Scientist: The target is a eukaryotic V-type proton ATPase subunit: MNVEIIRNTLYRSYLEDFYKFCKRLGGKTAEVMSEILAFEADRRAIIITINSFDTELSKDDRAKLYPRCGKLYPEGLVGLSKADDYDQVKQVCEYYSDYRALFEGSGLQPGEKALEDKFLEYEVKLNVLSFLHQFHFGVFYAFIKLKEQEMRNIIWIAECISQRHRAKIDNYIPIL

The starting binder is a nanobody, numbered sequentially along its chain: EVQLVESGGGLVQAGGSLRLSCVASGITFSDSKMAWYRQPPGNERDWVATIRGSTIMYADSVKGRFTVSRDNAKNTLYLQMNSLEPEDTATYYCWDSDDPIWGQGTLVTVSS

A model of the two together, with the target as the first chain:
């Protein structure tokens, strides 16, 4: 059994269970966390699909890895499972207004952000917005996610210095 | 909370028609994404159709034969199944994006 398949299967189970738990809590916690976790689920489905194009993973096996708690579920995930290339993934996401803008630009030209950076920016936005509401447990999760992004930024800056890619040092994802 | 109750299943001859209903109890029906699924005997659940606002999408296997509609006054989602084939035999489930729980479903059997 492939380690990558095991890892993705565990993440799917984690996201689905965590989403259900937060929905059971109800109130503002459910509202905030469902938005954050739904995007995390959809980001993983999109990334699994794009990364599968160069692998032996069948479309049926690809679909089994998708978390089923995002906004793409169920019809968007069916579309992703059938996708053959990046443009078809983009076409699926065009039906979802929140995601459509994330696919603007190719990331191949100067000044264009890569898709992964756009996902991280969007996640930062959702986690920051959780602090606009009081009396919910979602702020604890959001705080952790923002600290994770801070760590990614630090590692990115250190890597740029280490490999003398100083022109790229400002490509980190601002959290404030 | 939303509760979903499926009905309208039964035995039907191939080529026949059947109309399934899903009655929702709880909050406003028109704002949620809803879907139909089916579980053939001994197999996993398969997506059939989704309705979100005015947008309706169908699985390739049912396009042109099945039609989804909803009646917001009755809080009811419908699945009109035409030109039924034995391969359509399954337990049919209604699903709502805000309800993480599956109902009992309604059994459709298509005989040849």
């Amino acid at each position: 059994m492939n380690v990558e398949i095991i890892r993705n299967t565990l993440y799917r189970s984690y996201l689905e269970d965590f989403y259900k738990f937060c929905k059971r809590l109800g109130g503002k916690t459910a509202e905030v966390m469902s938005e954050i976790l739904a995007f995390e689920a959809d980001r993983r489905a999109i990334i699994i699909t794009i990364n599968s194009f160069d692998t032996e993973l069948s479309k049926d096996d690809r679909a089994k890895l998708y978390p089923r708690c995002g906004k793409l579920y169920p019809e968007g995930l069916v579309g992703l499972s059938k996708a053959d290339d990046y443009d078809q993934v983009k076409q699926v996401c065009e039906y979802y207004s929140d995601y459509r803008a994330l696919f603007e630009g190719s990331g191949l030209q100067p000044g264009e952000k890569a898709l992964e950076d756009k996902f991280l920016e969007y996640e930062v936005k959702l986690n920051v917005l959780s602090f606009l509401h009081q009396f919910h447990f979602g702020v604890f999760y959001a705080f952790i996610k923002l600290k994770e992004q801070e760590m990614r930024n630090i590692i990115w800056i250190a890597e740029c210095i280490s490999q003398r890619h100083r022109a790229k040092i400002d490509n980190y994802i601002p959290i404030l | 909370e939303v509760q979903l109750v499926e009905s309208g299943g039964g035995l039907v001859q191939a080529g026949g028609s059947l109309r399934l209903s899903c009655v929702a109890s709880g909050i406003t029906f028109s704002d949620s994404k809803m879907a139909w699924y089916r579980q053939p005997p001994g197999n996993e659940r398969d997506w059939v159709a989704t309705i979100r606002g005015s947008t309706i999408m169908y699985a390739d296997s049912v396009k042109g034969r099945f039609t989804v509609s909803r009646d917001n006054a009755k809080n009811t989602l419908y699945l009109q199944m035409n030109s039924l084939e034995p391969e359509d035999t399954a337990t049919y489930y209604c699903w709502d994006s805000d309800d993480p729980i599956w109902g009992q479903g309604t059994l459709v059997t298509v005989s040849s």

Where do they meet?

Colleague: Around the target's Arg68 to Tyr73 loop and the helix bearing Pro74, Glu75, Val78 and Lys82, with Tyr19, Lys23, Tyr95 and Tyr96 nearby. The nanobody's framework residues Tyr37, Trp47 and Asp60 join its CDR loops in the contact. All structures and binding effects here are computed, with no experimental test.

Scientist: Take Ala35Val + Thr50Val + Arg52Tyr + Met57Leu. Ala35, in CDR1, has no steady contact. In CDR2, Thr50 hydrogen-bonds to target Glu75, Met57 rests against it, and Arg52 grazes target Tyr96. Stronger or weaker?

Colleague: Weaker, by prediction. No reliable bound arrangement emerges, so the contacts cannot identify the cause.

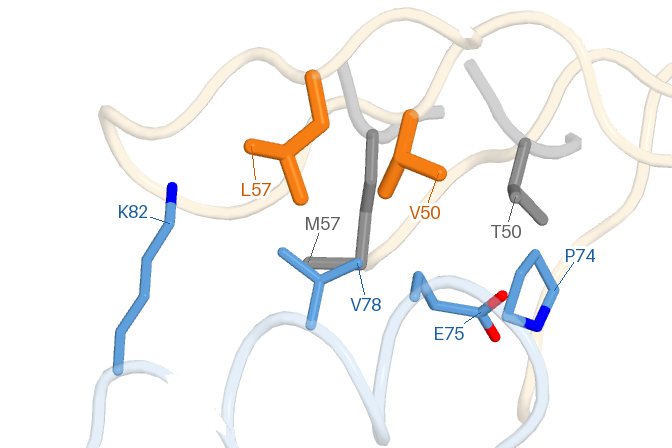
Thr50Val and Met57Leu near target Pro74, Glu75 and Val78, with old side chains gray, new ones orange and target residues blue. These views use one predicted model apiece and draw its polar contacts as dashes; the text counts only contacts that most of the models share.

Scientist: Does Arg52Glu + Thr55Phe leave affinity intact? Thr55, also in CDR2, has no steady partner.

Colleague: Predicted affinity actually rises greatly, making this the running best. Phe55 lies against target Glu75 and Tyr95, while Glu52 has no lasting contact. The ring probably helps by covering more surface, though the substitutions are not tested separately.

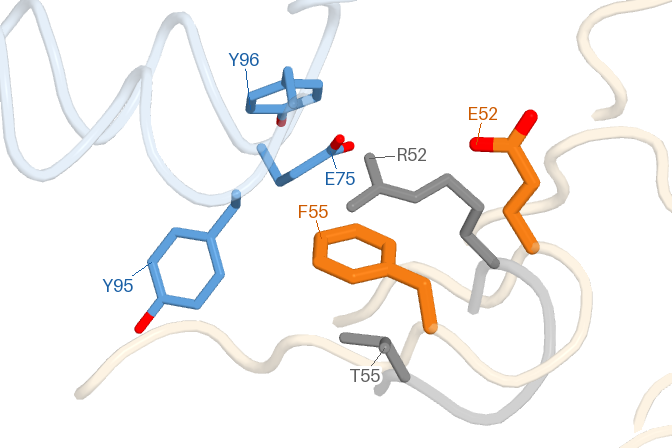
Thr55Phe and Arg52Glu beside target Glu75, Tyr95 and Tyr96.

Scientist: Lys33, in CDR1, forms a salt bridge with target Glu75 and hydrogen-bonds to the backbone of Lys71 and Tyr73. Does Lys33Thr + Phe55Lys, which also replaces that ring, hurt binding?

Colleague: Yes, predicted binding suffers badly, and the docking is uncertain. Threonine is short and uncharged, so it presumably cannot replace lysine, and losing the ring may add to the cost.

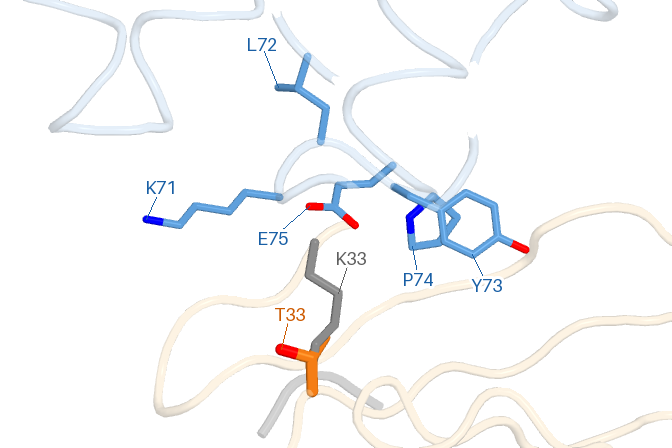
Lys33Thr, overlaid on the earlier pose, near target Lys71, Tyr73 and Glu75.

Scientist: Should Lys33Arg + Ala35Met + Thr50Ala + Asp98Thr bind worse than the running best? Lys33 and Thr50 hold target Glu75, Ala35 brushes target Pro74, and Asp98, in CDR3, brushes target Lys23.

Colleague: Yes, far worse in the prediction, with no dependable pose. Keeping a positive charge at 33 evidently isn't enough in this combination.

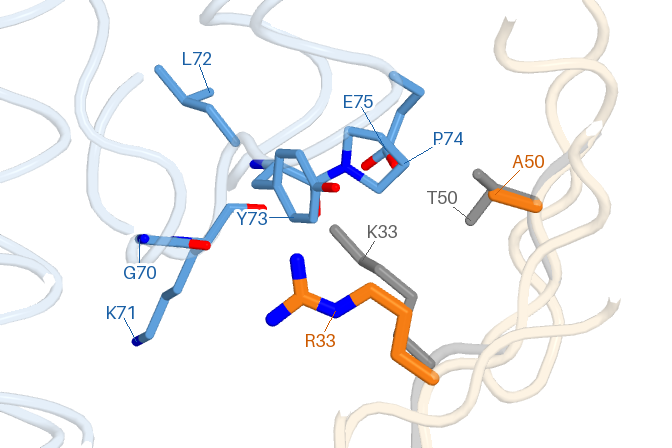
Lys33Arg and Thr50Ala, overlaid on the earlier pose, near target Lys71, Tyr73 and Glu75.

Scientist: Met57 now touches target Glu75 and Tyr95, and the binder's Ser97, in CDR3, has no steady partner. What's the effect of Met57Trp + Ser97Arg?

Colleague: Positive, as predicted, and both carry forward. Arg97 hydrogen-bonds to the backbone of target Cys69 and Gly70 and leans on Lys71, plausibly adding an anchor on the loop. Trp57 rests on target Glu75, which loses its contact with Phe55 and now has the like-charged Glu52 nearby.

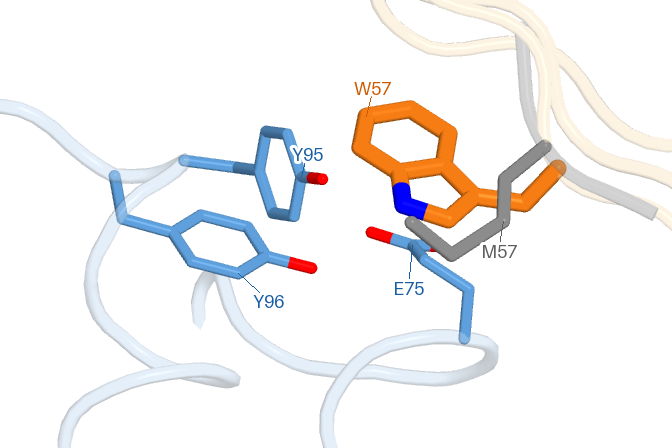
Met57Trp beside target Glu75, Tyr95 and Tyr96.

Scientist: Is binding enhanced by Ser32Arg + Phe55Arg + Asp98Lys + Pro100Asp? Phe55 lies on target Tyr95 and Asp98 grazes target Lys23. Ser32 in CDR1 and Pro100 in CDR3 make no stable contact.

Colleague: Yes, the prediction is enhanced binding, so this becomes the running best. Arg55 stays against target Tyr95 and adds a hydrogen bond to its backbone. That may explain the gain, since the other three make little or no contact. The binder's Tyr37 loses its hydrogen bond to target Tyr73.

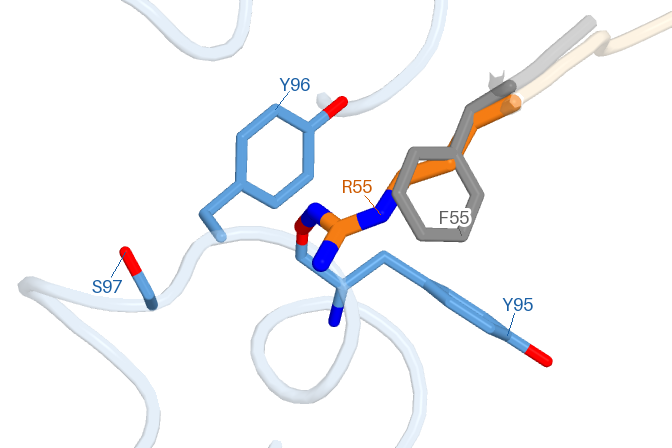
Phe55Arg beside target Tyr95 and Tyr96.

Scientist: Thr50Asp + Arg55Ser changes the hydrogen-bond partners of target Glu75 and Tyr95. Would you call the result stronger or weaker?

Colleague: Much weaker, as modelled. Asp50 puts a negative charge beside target Glu75, and Ser55 loses hold of Tyr95. Repulsion and lost packing probably both matter.

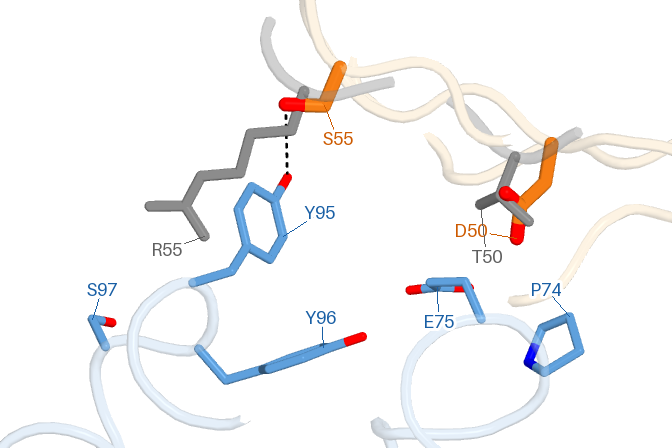
Thr50Asp and Arg55Ser near target Glu75 and Tyr95.

Scientist: Lys33 bridges target Glu75 and the loop backbone, while Arg97 bonds to target Cys69 and Gly70 and now rests on Tyr73. Does affinity survive Lys33Arg + Arg97Lys intact?

Colleague: No, predicted affinity drops. Arg33 keeps the salt bridge but turns toward target Tyr95 and Tyr96, and Lys97 takes over Lys33's former contacts. The bonds to target Cys69 and Gly70 vanish, as does Arg55's to Tyr95. With charge unchanged, side-chain shape seems to matter.

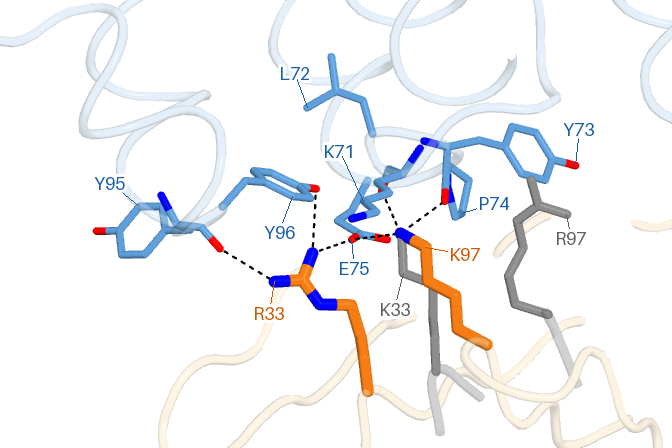
Arg97Lys and Lys33Arg among target Lys71, Tyr73, Glu75 and Tyr96.

Scientist: Does Lys33Gly + Arg55Tyr hurt? It replaces the salt bridge to target Glu75, the accompanying loop bonds, and the arginine on target Tyr95.

Colleague: Yes, severely, in the prediction. Gly33 makes no steady contact, and Tyr55 touches target Tyr95 without the backbone bond. Binder Tyr37 and Arg97 gain hydrogen bonds to target Tyr73, but these apparently cannot compensate.

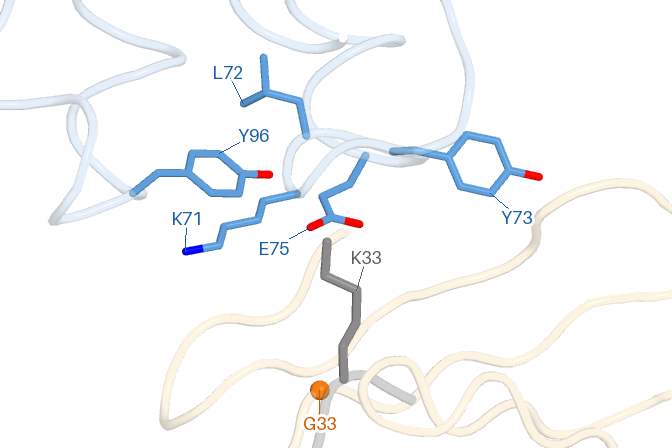
Lys33Gly near target Lys71, Tyr73 and Glu75.

Scientist: Next is Lys33Ile + Arg55Pro + Arg97Leu + Lys98Val. The first three original residues bond to target backbone, and Lys98 skims target Lys23. Should it bind worse than the running best?

Colleague: Yes, it is expected to be far worse, and its placement is unresolved. None of these nonpolar side chains can donate hydrogen bonds, a likely reason.

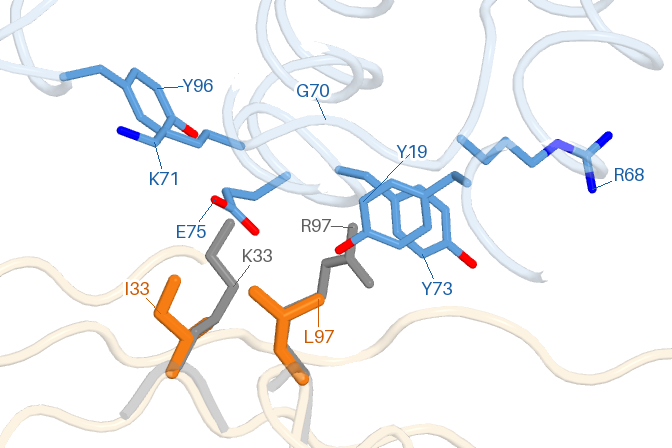
Lys33Ile and Arg97Leu, overlaid on the earlier pose, near target Gly70, Lys71, Tyr73 and Glu75.

Scientist: And Thr50Leu + Trp57Tyr + Arg97Ile + Lys98Asn? Thr50 and Trp57 touch target Glu75, Arg97 holds the loop, and Lys98 is marginal.

Colleague: Negative, and the predicted loss is large. No convincing complex forms. Isoleucine cannot supply Arg97's hydrogen bonds, and leucine may crowd position 50, but that is conjecture.

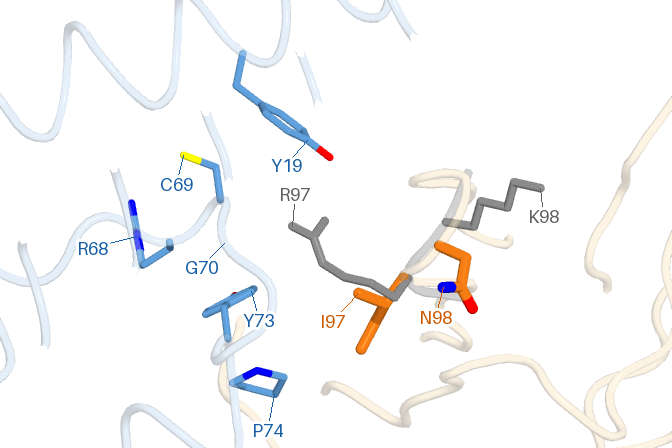
Arg97Ile and Lys98Asn near target Cys69, Gly70 and Tyr73.

Scientist: The binder's Trp95, in CDR3, covers target Tyr73 and Pro74. Does Arg55Gly + Trp57Leu + Trp95Leu + Arg97Ser enhance binding, changing that along with the contacts to target Tyr95, Glu75 and the loop?

Colleague: No, computed binding is greatly diminished. Leu95 and Ser97 touch only target Tyr73, and Gly55 hardly reaches target Tyr95, though Leu57 meets it and Glu75. Binder Asp99 and Asp100 gain bonds to target Lys23 and Tyr73, while Asp60 loses its salt bridge to Lys82. The smaller side chains probably give up too much packing and backbone bonding.

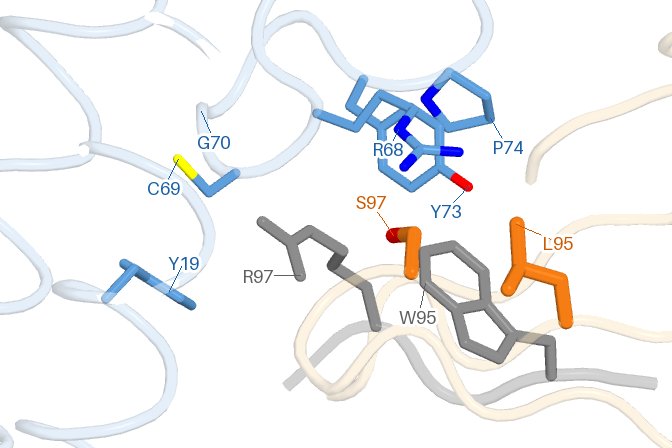
Arg97Ser and Trp95Leu near target Cys69, Gly70, Tyr73 and Pro74.

Scientist: With Thr50 on target Glu75 and Arg55 on target Tyr95, would Thr50Arg + Arg55Gly be stronger or weaker?

Colleague: Far weaker by prediction, without a trustworthy pose. Arginine complements glutamate in charge but may be too bulky here, and glycine leaves no side chain for target Tyr95.

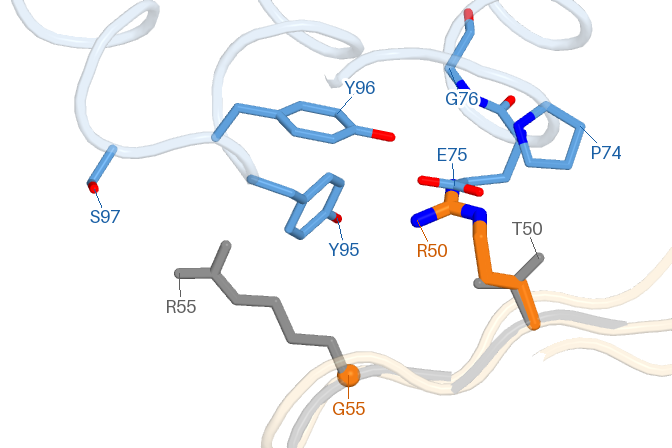
Thr50Arg and Arg55Gly, overlaid on the earlier pose, near target Glu75 and Tyr95.

Scientist: Does Thr50Val + Arg55Leu, replacing those same two hydrogen-bonding residues, leave affinity intact?

Colleague: Yes, predicted affinity is about the same, and the running best stays. Val50, similar in shape to threonine, sits against target Pro74 and Glu75, and Leu55 against target Tyr95. Good packing can apparently stand in for these hydrogen bonds.

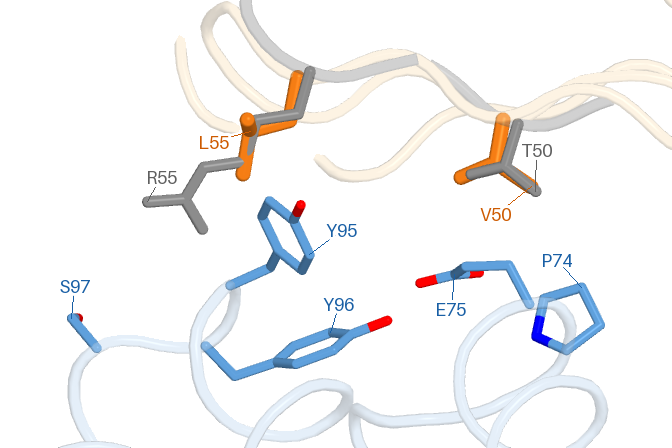
Thr50Val and Arg55Leu beside target Pro74, Glu75 and Tyr95.

Scientist: Lys33 and Thr50 both bond to target Glu75. Does Lys33Leu + Thr50Asn hurt binding?

Colleague: Yes, the predicted harm is large, and the binder finds no clear position. Leucine cannot reproduce lysine's salt bridge or backbone bonds, and asparagine may fit poorly.

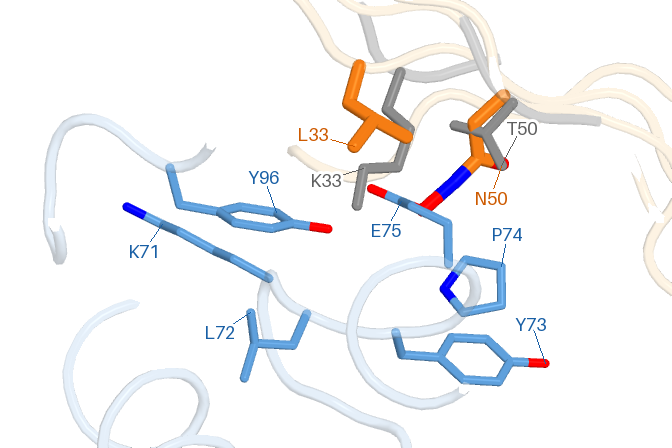
Lys33Leu and Thr50Asn near target Lys71, Tyr73 and Glu75.

Scientist: Which design is best overall?

Colleague: The one carrying Ser32Arg + Arg52Glu + Thr55Arg + Met57Trp + Ser97Arg + Asp98Lys + Pro100Asp. It has a confidently modelled interface and is predicted to bind far better than the start: EVQLVESGGGLVQAGGSLRLSCVASGITFSDRKMAWYRQPPGNERDWVATIEGSRIWYADSVKGRFTVSRDNAKNTLYLQMNSLEPEDTATYYCWDRKDDIWGQGTLVTVSS

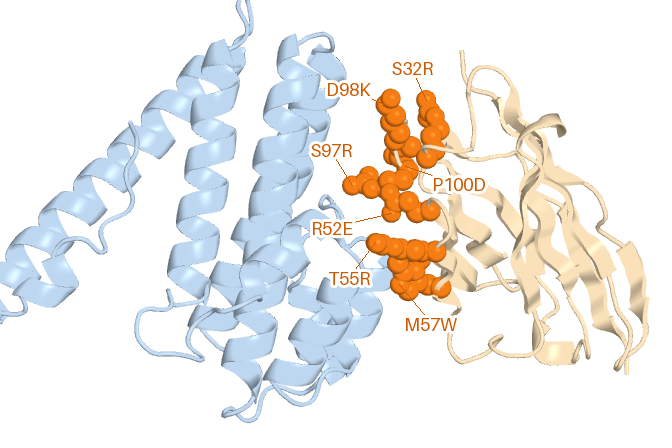
The final complex, with the target pale blue, the binder pale orange and the changed side chains as orange spheres.

Scientist: So what does this target want?

Colleague: The predictions favor lysine at binder position 33, linking target Glu75 to the loop backbone, and arginine at 97, reaching target Cys69 and Gly70. Position 50 suits a small branched residue, threonine or valine. Position 55 suits a side chain that lies against target Tyr95, such as arginine or leucine. Binder Trp47, Trp57 and Trp95 cover the target stretch from Tyr73 to Val78, and Asp60 pairs with target Lys82.

The predictions argue against replacing Lys33, putting charge or bulk at 50, or shrinking 55 and 97 to very small residues. Since every variant combines substitutions, these preferences are inferred from patterns across them.